# A nanobody against an Aquimarina DUF3887 domain, one variant at a time

Our target was a DUF3887 domain-containing protein from the bacterium Aquimarina, and this was its sequence: MKHTLILLFSTVLSMTITAQEADAYKKVTTSFTEHFNQQDAAAIFELYTPETQNDITKEGVAAFVKGCYSQFGKLTQTEFQNTSGKVHTYTATFEKASLSMELLLDDQDKIISIQFDQL
Our binder was a nanobody, and this was the sequence we started from: EVQLVESGGGLVQPGGSLRLSCAASGVIFFYSEMGWFRQAPGKGREFVATHPPLISSGRTNYADSVKGRFTISRDNAGNSVYLQMNSLRAEDTAVYYCLFRKINRLSSEGNYDYWGQGTQVTVSS

Co-folded model of the target and the binder:
């Protein structure tokens, strides 16, 4: 009986290879989606690190949000795909298109970088 | 795929003006530098002007040879770049190429450049 249980335990341990979405990243993508669909560029600006905020402008974020919303419509889904180091890659589904989205957060769960591209 | 369509080239007399346009499609230009380069016959491609990414606090830059005569601008949606060329000279004759420089802050390989097919500008008396 004890030898059979050891074999079953060893078999279970061989099944543990998956990439996983960090909870902080899921929370940030949810917040970004909500603010994007409200066209609340000020709230999106506040999601960035202080360092990134020095390199961008609220007006620039507003132009991006307006441009993407006009071109693609609402952001309806962000689907986690994979990680490379701390970078999380998503498929971002809008009403009119799907794009890739890469997200990197700092240790305070602020956005270092978010980038959209063609799939 | 990224597509860049330049327009507005043509034949003009010295002292005249032209406005070049470049429309980009197939990408989000949130963190893209845009610009203009030119190539005269028998010469290499040379820098003309750049415009920073729309979200950036950076500034436009110009080659010394065009400063004060050329103005680069972008539309508010960020998908097009323009080059207003005033006081044109014979030495401005070239094929003008639109550049979109995608800046990759997440990769050690850095930037990726997309080029248009070019538009001819001829300044001749």
């Amino acid at each position: 009986m004890k030898h059979t249980l050891i074999l079953l335990f060893s078999t279970v341990l061989s099944m543990t290879i998956t990439a996983q979405e960090a909870d902080a990243y899921k929370k940030v993508t949810t917040s970004f989606t909500e603010h994007f669909n409200q066209q609340d560029a000020a709230a999106i600006f506040e999601l960035y690190t202080p360092e990134t905020q020095n390199d961008i402008t609220k007006e620039g974020v507003a132009a991006f949000v307006k441009g993407c919303y006009s071109q693609f419509g609402k952001l309806t889904q962000t689907e986690f795909q994979n990680t490379s180091g701390k970078v999380h890659t998503y498929t971002a589904t809008f009403e009119k298109a799907s794009l890739s989205m890469e997200l990197l957060l700092d240790d305070q769960d602020k956005i270092i970088s978010i980038q959209f591209d063609q799939l | 795929e990224v597509q860049l369509v330049e327009s507005g080239g043509g034949l003009v007399q010295p002292g005249g003006s032209l406005r070049l346009s470049c429309a980009a499609s197939g990408v989000i230009f949130f963190y893209s530098e845009m610009g203009w380069f030119r190539q005269a016959p028998g010469k290499g491609r040379e820098f003309v002007a750049t415009h920073p990414p729309l979200i950036s606090s950076g500034r436009t830059n110009y080659a010394d040879s065009v400063k004060g005569r050329f103005t680069i601008s972008r539309d508010n949606a960020g998908n097009s770049v323009y080059l207003q060329m005033n006081s044109l000279r014979a030495e401005d004759t070239a094929v003008y190429y639109c550049l979109f420089r995608k800046i990759n802050r997440l990769s050690s390989e850095g930037n990726y450049d997309y080029w248009g097919q070019g538009t001819q500008v001829t300044v001749s008396s």

Residues are numbered sequentially along each chain as shown. Everything you'll hear about structure or binding was computed; nothing was measured in the lab.

## The site on the target

The site combined helices and strands. The helices offered a greasy patch around the target's F64, C68 and F72, with I56 and V61 close by. The strands offered V87, L104 and I114, but also two acids, E102 and D117.

In the starting design, CDR1 laid I28 and F30 on the helical patch. CDR2 put I55 against the target's I56 and V61, and its backbone hydrogen-bonded with that of T57. In CDR3, K102 made a salt bridge with D117, and L106 sat among V87, E102, L104 and S113.

## The CDR3 strand contacts and the CDR1–CDR2 patch

We began in CDR3 with N104M+L106Y. This variant was predicted to bind the target about as well as the working design. The binder's N104 had only grazed Q115, and M104 found no lasting contact. Y106 kept L104 and S113 but lost V87 and E102. The ring probably preserved enough nonpolar contact to hold things level. The working design stayed as it was.

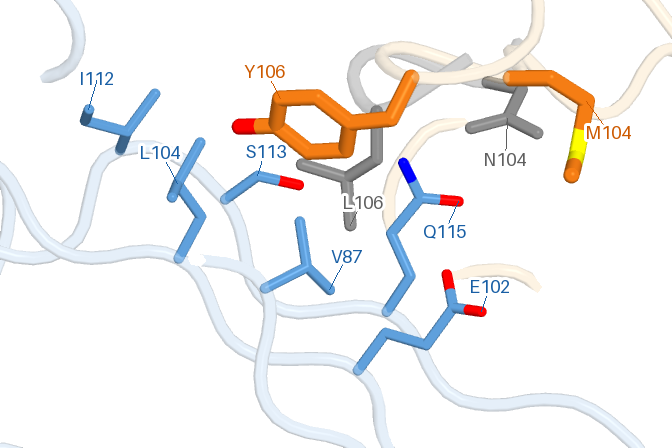
N104M+L106Y near target residues V87, E102, L104 and S113, with the old side chains in gray, the new ones in orange and the target in blue. Dashes in these pictures mark polar contacts in a single prediction; the discussion ignores those that don't recur across predictions.

Next came I28D+I55S, in CDR1 and CDR2. For this variant, we'd expect binding to be weaker than the working design's. I28 had nestled among F64, C68, F72, L99 and F116, while I55 had covered I56 and V61. The model gave no trustworthy placement for the replacements, so we couldn't read new contacts. A charged aspartate and a small, polar serine both seem poor matches for greasy surroundings, but the pair was tested together. Neither mutation was kept.

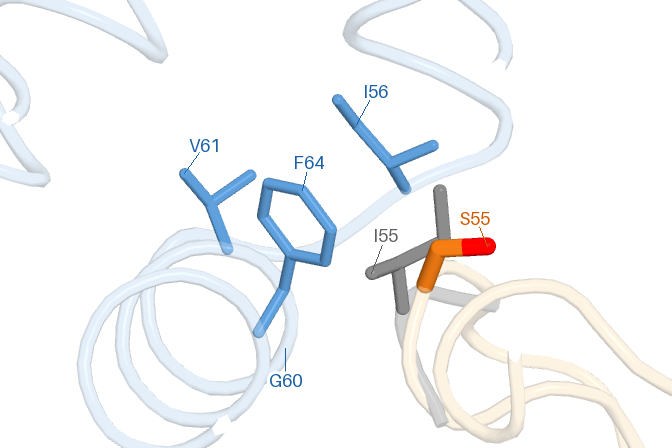
I55S, laid onto the earlier design's pose, near target residues I56, G60, V61 and F64.

We returned to CDR2 and CDR3 with I55G+R105T. Relative to the working design, this pair weakened the predicted association with the target. R105 had only brushed D55, S113 and Q115, whereas I55 had been well packed. Glycine has no side chain to cover I56 and V61, which may explain the loss, though the pose was again too uncertain to show it. We set the pair aside.

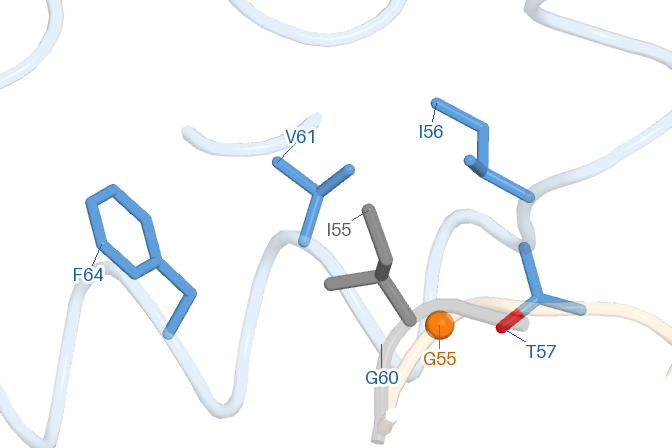
I55G, laid onto the earlier design's pose, near target residues I56, T57, G60, V61 and F64.

Then we tried F30A+I55V, spanning CDR1 and CDR2. In comparison to the working design, the binder carrying it showed a large predicted loss of affinity. F30 had rested on F64, and I55 on I56 and V61. Both replacements were smaller, so less nonpolar surface was available to bury. With no reliable pose, we couldn't divide the blame. The working design stood.

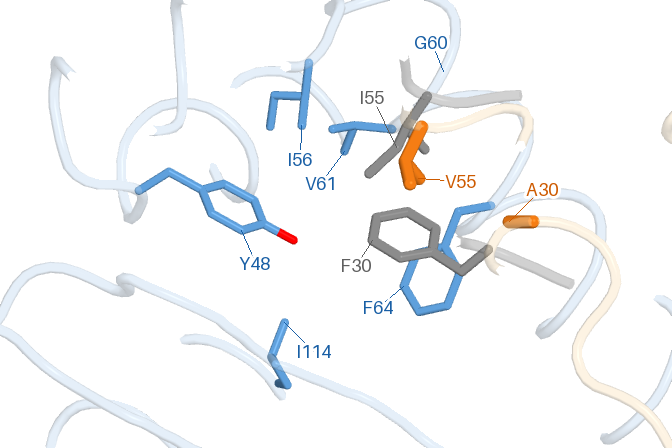
F30A+I55V near target residues I56, V61, F64 and I114.

## The CDR2 edge, position 107 and the F64 surface

L54V+S107R changed the edge of CDR2 and the far part of CDR3. In this binder, the pair boosted predicted binding. L54 had only skimmed G60; V54 now packed against A63. S107 had made no steady contact, and R107 formed a salt bridge with E102. That pairing of opposite charges is a plausible source of the gain, though the two mutations weren't separated. F30 also reached I114. We carried both mutations forward, so this became the working design.

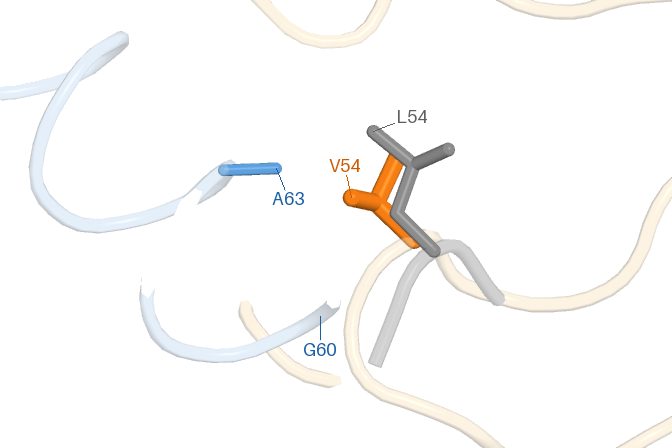
L54V near target residues G60 and A63.

On that new background we made F30S+I55T. This variant was predicted to bind the target worse. F30 had by then covered F64, I114 and F116; S30 kept only F64. T55 held its backbone hydrogen bonds with T57 and touched G60 and F64, but gave up I56 and V61. Swapping two nonpolar side chains for smaller, polar ones probably cost buried contact. We didn't keep them.

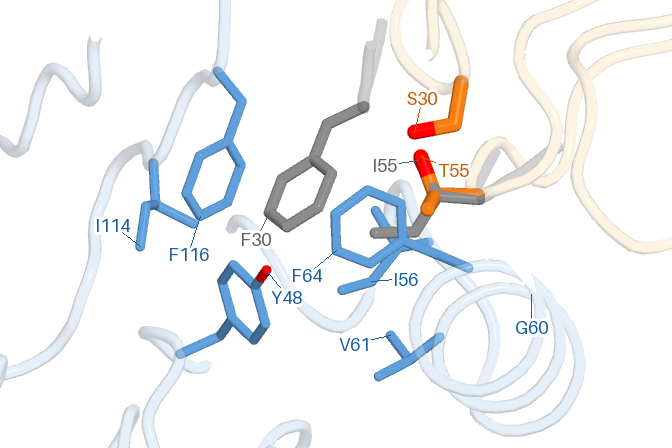
F30S+I55T near target residues I56, V61, F64, I114 and F116.

F29W+F30L stayed within CDR1. For this variant, we'd expect binding to be on par with the working design's. W29 still packed on D117, as F29 had. L30 kept F64 and I114 while losing F116. Leucine is still nonpolar, which may be why the swap was tolerated. Neither mutation went forward.

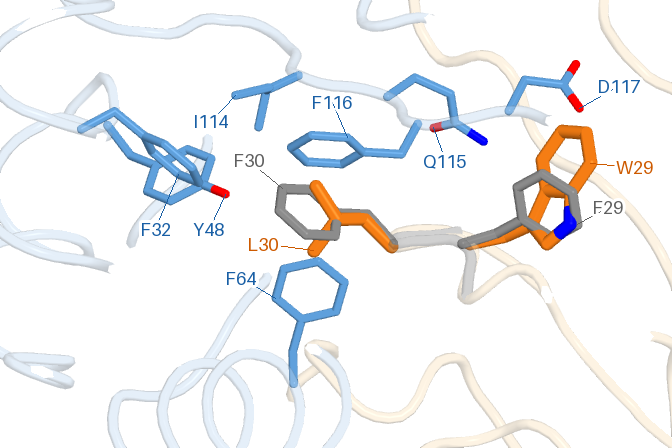
F29W+F30L near target residues F64, I114, F116 and D117.

With F30Y+L106N we changed CDR1 and CDR3 together. Relative to the working design, the pair weakened the predicted association with the target. Y30 stayed on F64 and added A63, but lost I114 and F116. N106 kept no steady contact where L106 had packed on V87, E102, L104 and S113, and N104 lost its hydrogen bond to E102. Polar asparagine looks ill suited to that partly greasy spot. The working design was unchanged.

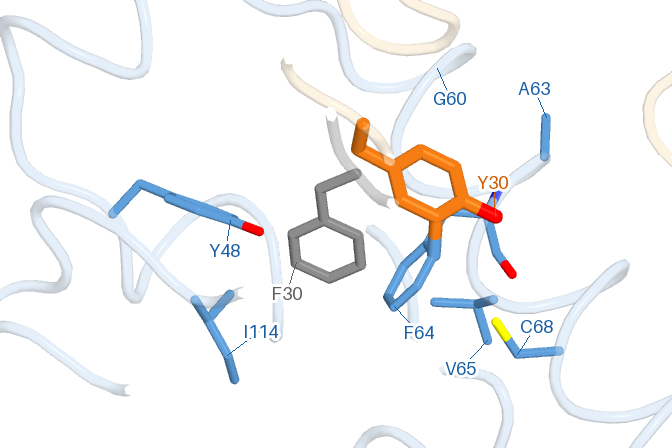
F30Y near target residues A63, F64 and I114.

F30Y came back in F30Y+S56T, now paired with a CDR2 mutation. In comparison to the working design, this binder showed no predicted change in affinity. Y30 lay on F64 and G67. T56, like S56, only grazed the target, near D55 and I56, while the side chain of S57 lost its hydrogen bond to the backbone of D55. Tyrosine's ring probably kept enough contact with F64. That makes L106N the likelier culprit in the previous variant, without proving it. These mutations were left out.

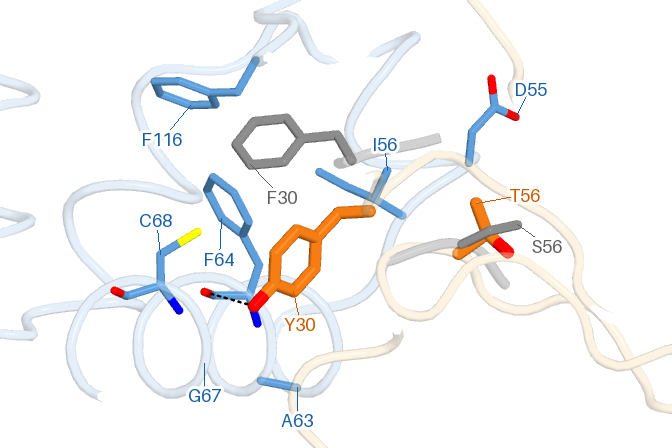
F30Y+S56T near target residues D55, I56, F64 and G67.

## The charged CDR3 positions and isoleucine 55

K102F+L106R altered two CDR3 anchors. In this binder, the pair greatly reduced predicted binding. K102 had made a salt bridge with D117, and phenylalanine can't replace that charge. L106 had been packed against V87 and L104, among others, where a charged arginine may fit poorly despite E102 nearby. The pose was unreliable, so the individual costs stayed unknown. We kept neither.

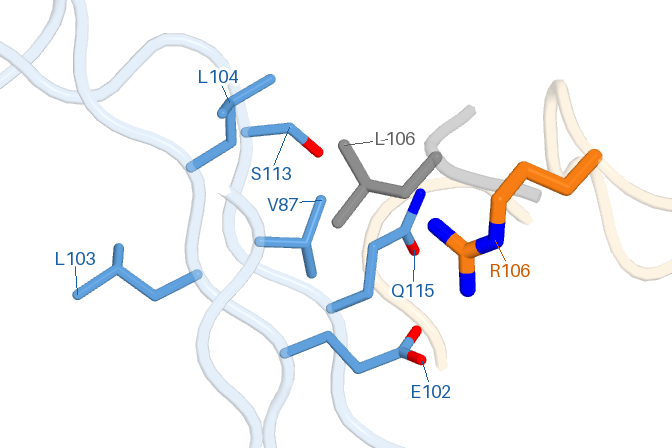
L106R, laid onto the earlier design's pose, near target residues V87, E102, L104 and S113.

R105F+R107S also sat in CDR3. This variant was predicted to bind the target far worse. R105 had made only glancing contact with D55, S113 and Q115. R107 had held its salt bridge with E102, and neutral serine can't supply that charge. Whether F105 did harm as well, the contacts couldn't tell us, because no dependable pose emerged. The working design held.

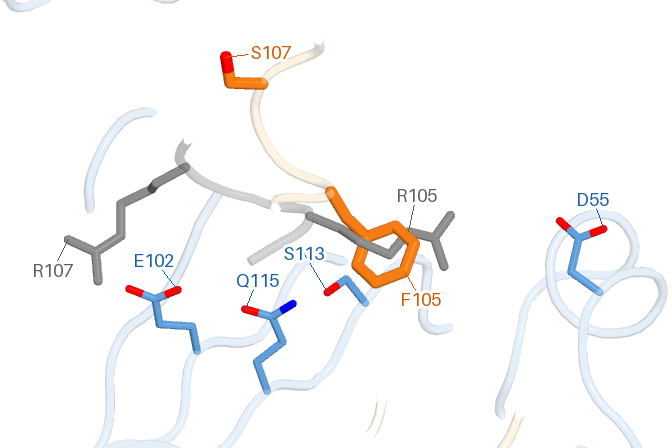
R105F+R107S near target residues D55, E102, S113 and Q115.

F30L+I55W took us back to CDR1 and CDR2. For this variant, we'd expect binding to be weaker than the working design's. L30 kept only F64. W55 retained I56, G60 and the backbone hydrogen bonds with T57, but lost V61, and I28 lost F72. Since F30L had been tolerated beside F29W, the bulk of tryptophan may be the problem, though this wasn't tested alone. The pair was dropped.

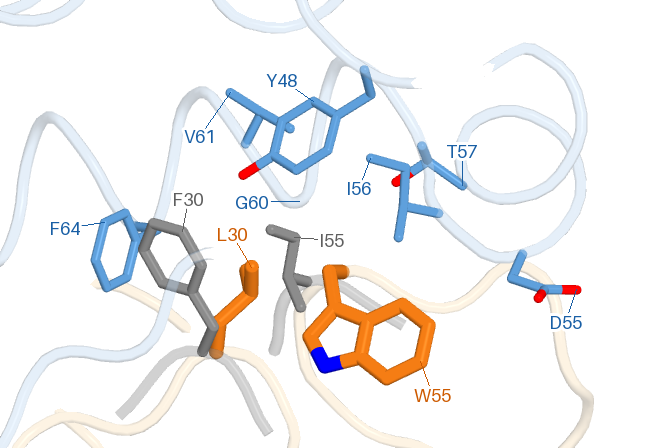
F30L+I55W near target residues I56, T57, G60, V61 and F64.

I55G+L106F joined a CDR2 mutation to one in CDR3. Relative to the working design, it weakened the predicted association with the target. F106 kept all of L106's partners and added L103 and Q115. G55 kept only the backbone hydrogen bonds with T57, and F30 came away from F64 and I114. The missing side chain at 55 probably outweighed the wider contact at 106. Neither mutation advanced.

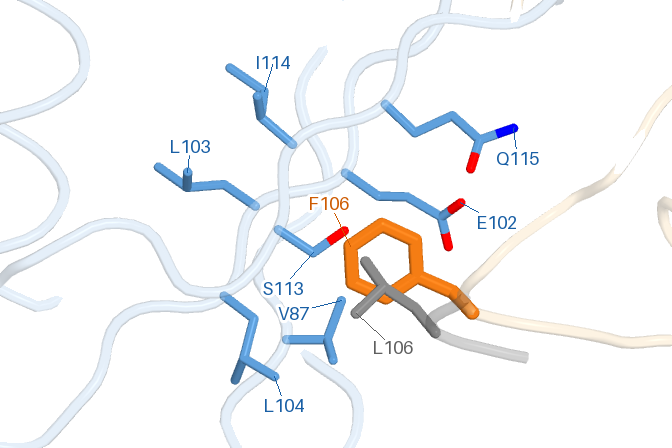
L106F near target residues V87, E102, L103, L104, S113 and Q115.

## The far end of CDR3

L106F+R107Y tried phenylalanine again, beside a different partner. In comparison to the working design, the binder carrying it showed a predicted loss of affinity. F106 kept its neighbors and added Q115. Y107, however, only skimmed S84, and the salt bridge with E102 was gone, as was N104's hydrogen bond to E102. Losing the positive charge is a reasonable explanation. We retained R107 and L106.

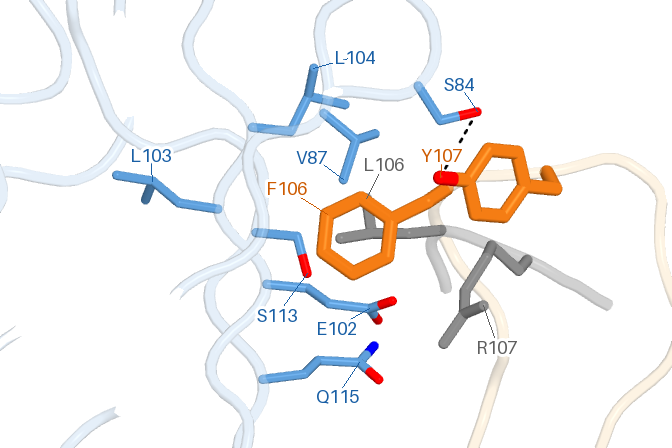
L106F+R107Y near target residues S84, V87, E102, L104 and Q115.

R105T+L106Q made two neighboring positions polar. In this binder, the pair did not alter predicted binding. The whole pose shifted. T105 packed on V87 and E102 and hydrogen-bonded to E102 and Q115, while Q106 merely grazed V87. R107 lost its salt bridge but touched I112. New polar contacts may have offset the losses, though the shift makes a position-by-position comparison unsafe. The working design remained.

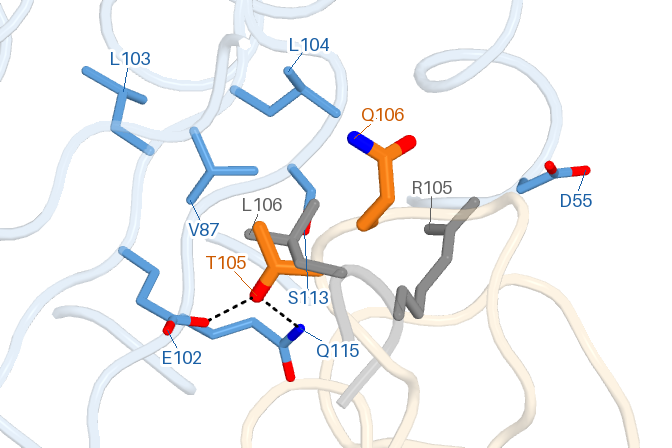
R105T+L106Q near target residues V87, E102, S113 and Q115.

R105L+L106F changed the same two positions. This variant was predicted to bind the target better. L105 packed on S113 and Q115, and its backbone hydrogen-bonded to Q115. F106 covered V87, E102, L103, S113, I114 and Q115, giving up L104. F30 lost I114, and N104 lost its bond to E102. Added nonpolar contact along the strands plausibly outweighed those losses, but we can't split the credit. Both mutations were carried forward.

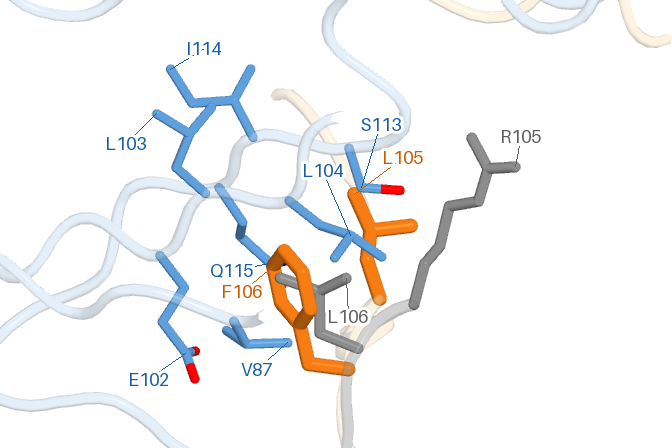
R105L+L106F near target residues V87, E102, L103, S113, I114 and Q115.

That was the last variant, and it gave the best design overall, predicted to bind far better than the start. It carried L54V, R105L, L106F and S107R, and its modelled interface was held with moderate confidence. Here is its sequence: EVQLVESGGGLVQPGGSLRLSCAASGVIFFYSEMGWFRQAPGKGREFVATHPPVISSGRTNYADSVKGRFTISRDNAGNSVYLQMNSLRAEDTAVYYCLFRKINLFRSEGNYDYWGQGTQVTVSS

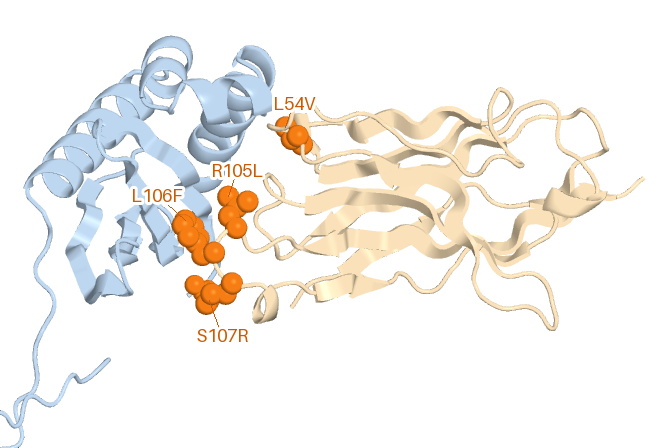
The whole final complex, with the target in pale blue, the binder in pale orange and the side chains that differ from the start as orange spheres.

## What this target wants from a binder

The predictions favor a binder that covers the greasy surfaces and answers the acids with positive charge.

On the helical side, keep isoleucine at 55. Glycine, serine, threonine, valine and tryptophan all came with weaker predicted binding, though always beside another mutation. At 30, favor a sizeable, largely nonpolar side chain: leucine and tyrosine were each tolerated in one pairing, while alanine and serine appeared only in weaker variants. At 28, stay nonpolar; aspartate is a poor bet, though it was tried only with I55S.

In CDR3, K102 suits D117 and R107 suits E102. Every variant that removed either charge was predicted to be weaker, again with a second change present. At 106, favor a broad nonpolar side chain. Phenylalanine did well beside L105, but didn't rescue the variants that lost I55 or R107. Avoid arginine or asparagine there; glutamine held level only with T105 and a shifted pose. Leucine at 105 looks useful as F106's partner, not yet proven on its own.

So the computed lesson is about matching: nonpolar side chains for the patch around F64 and the strand surface near V87, and positive charges for E102 and D117.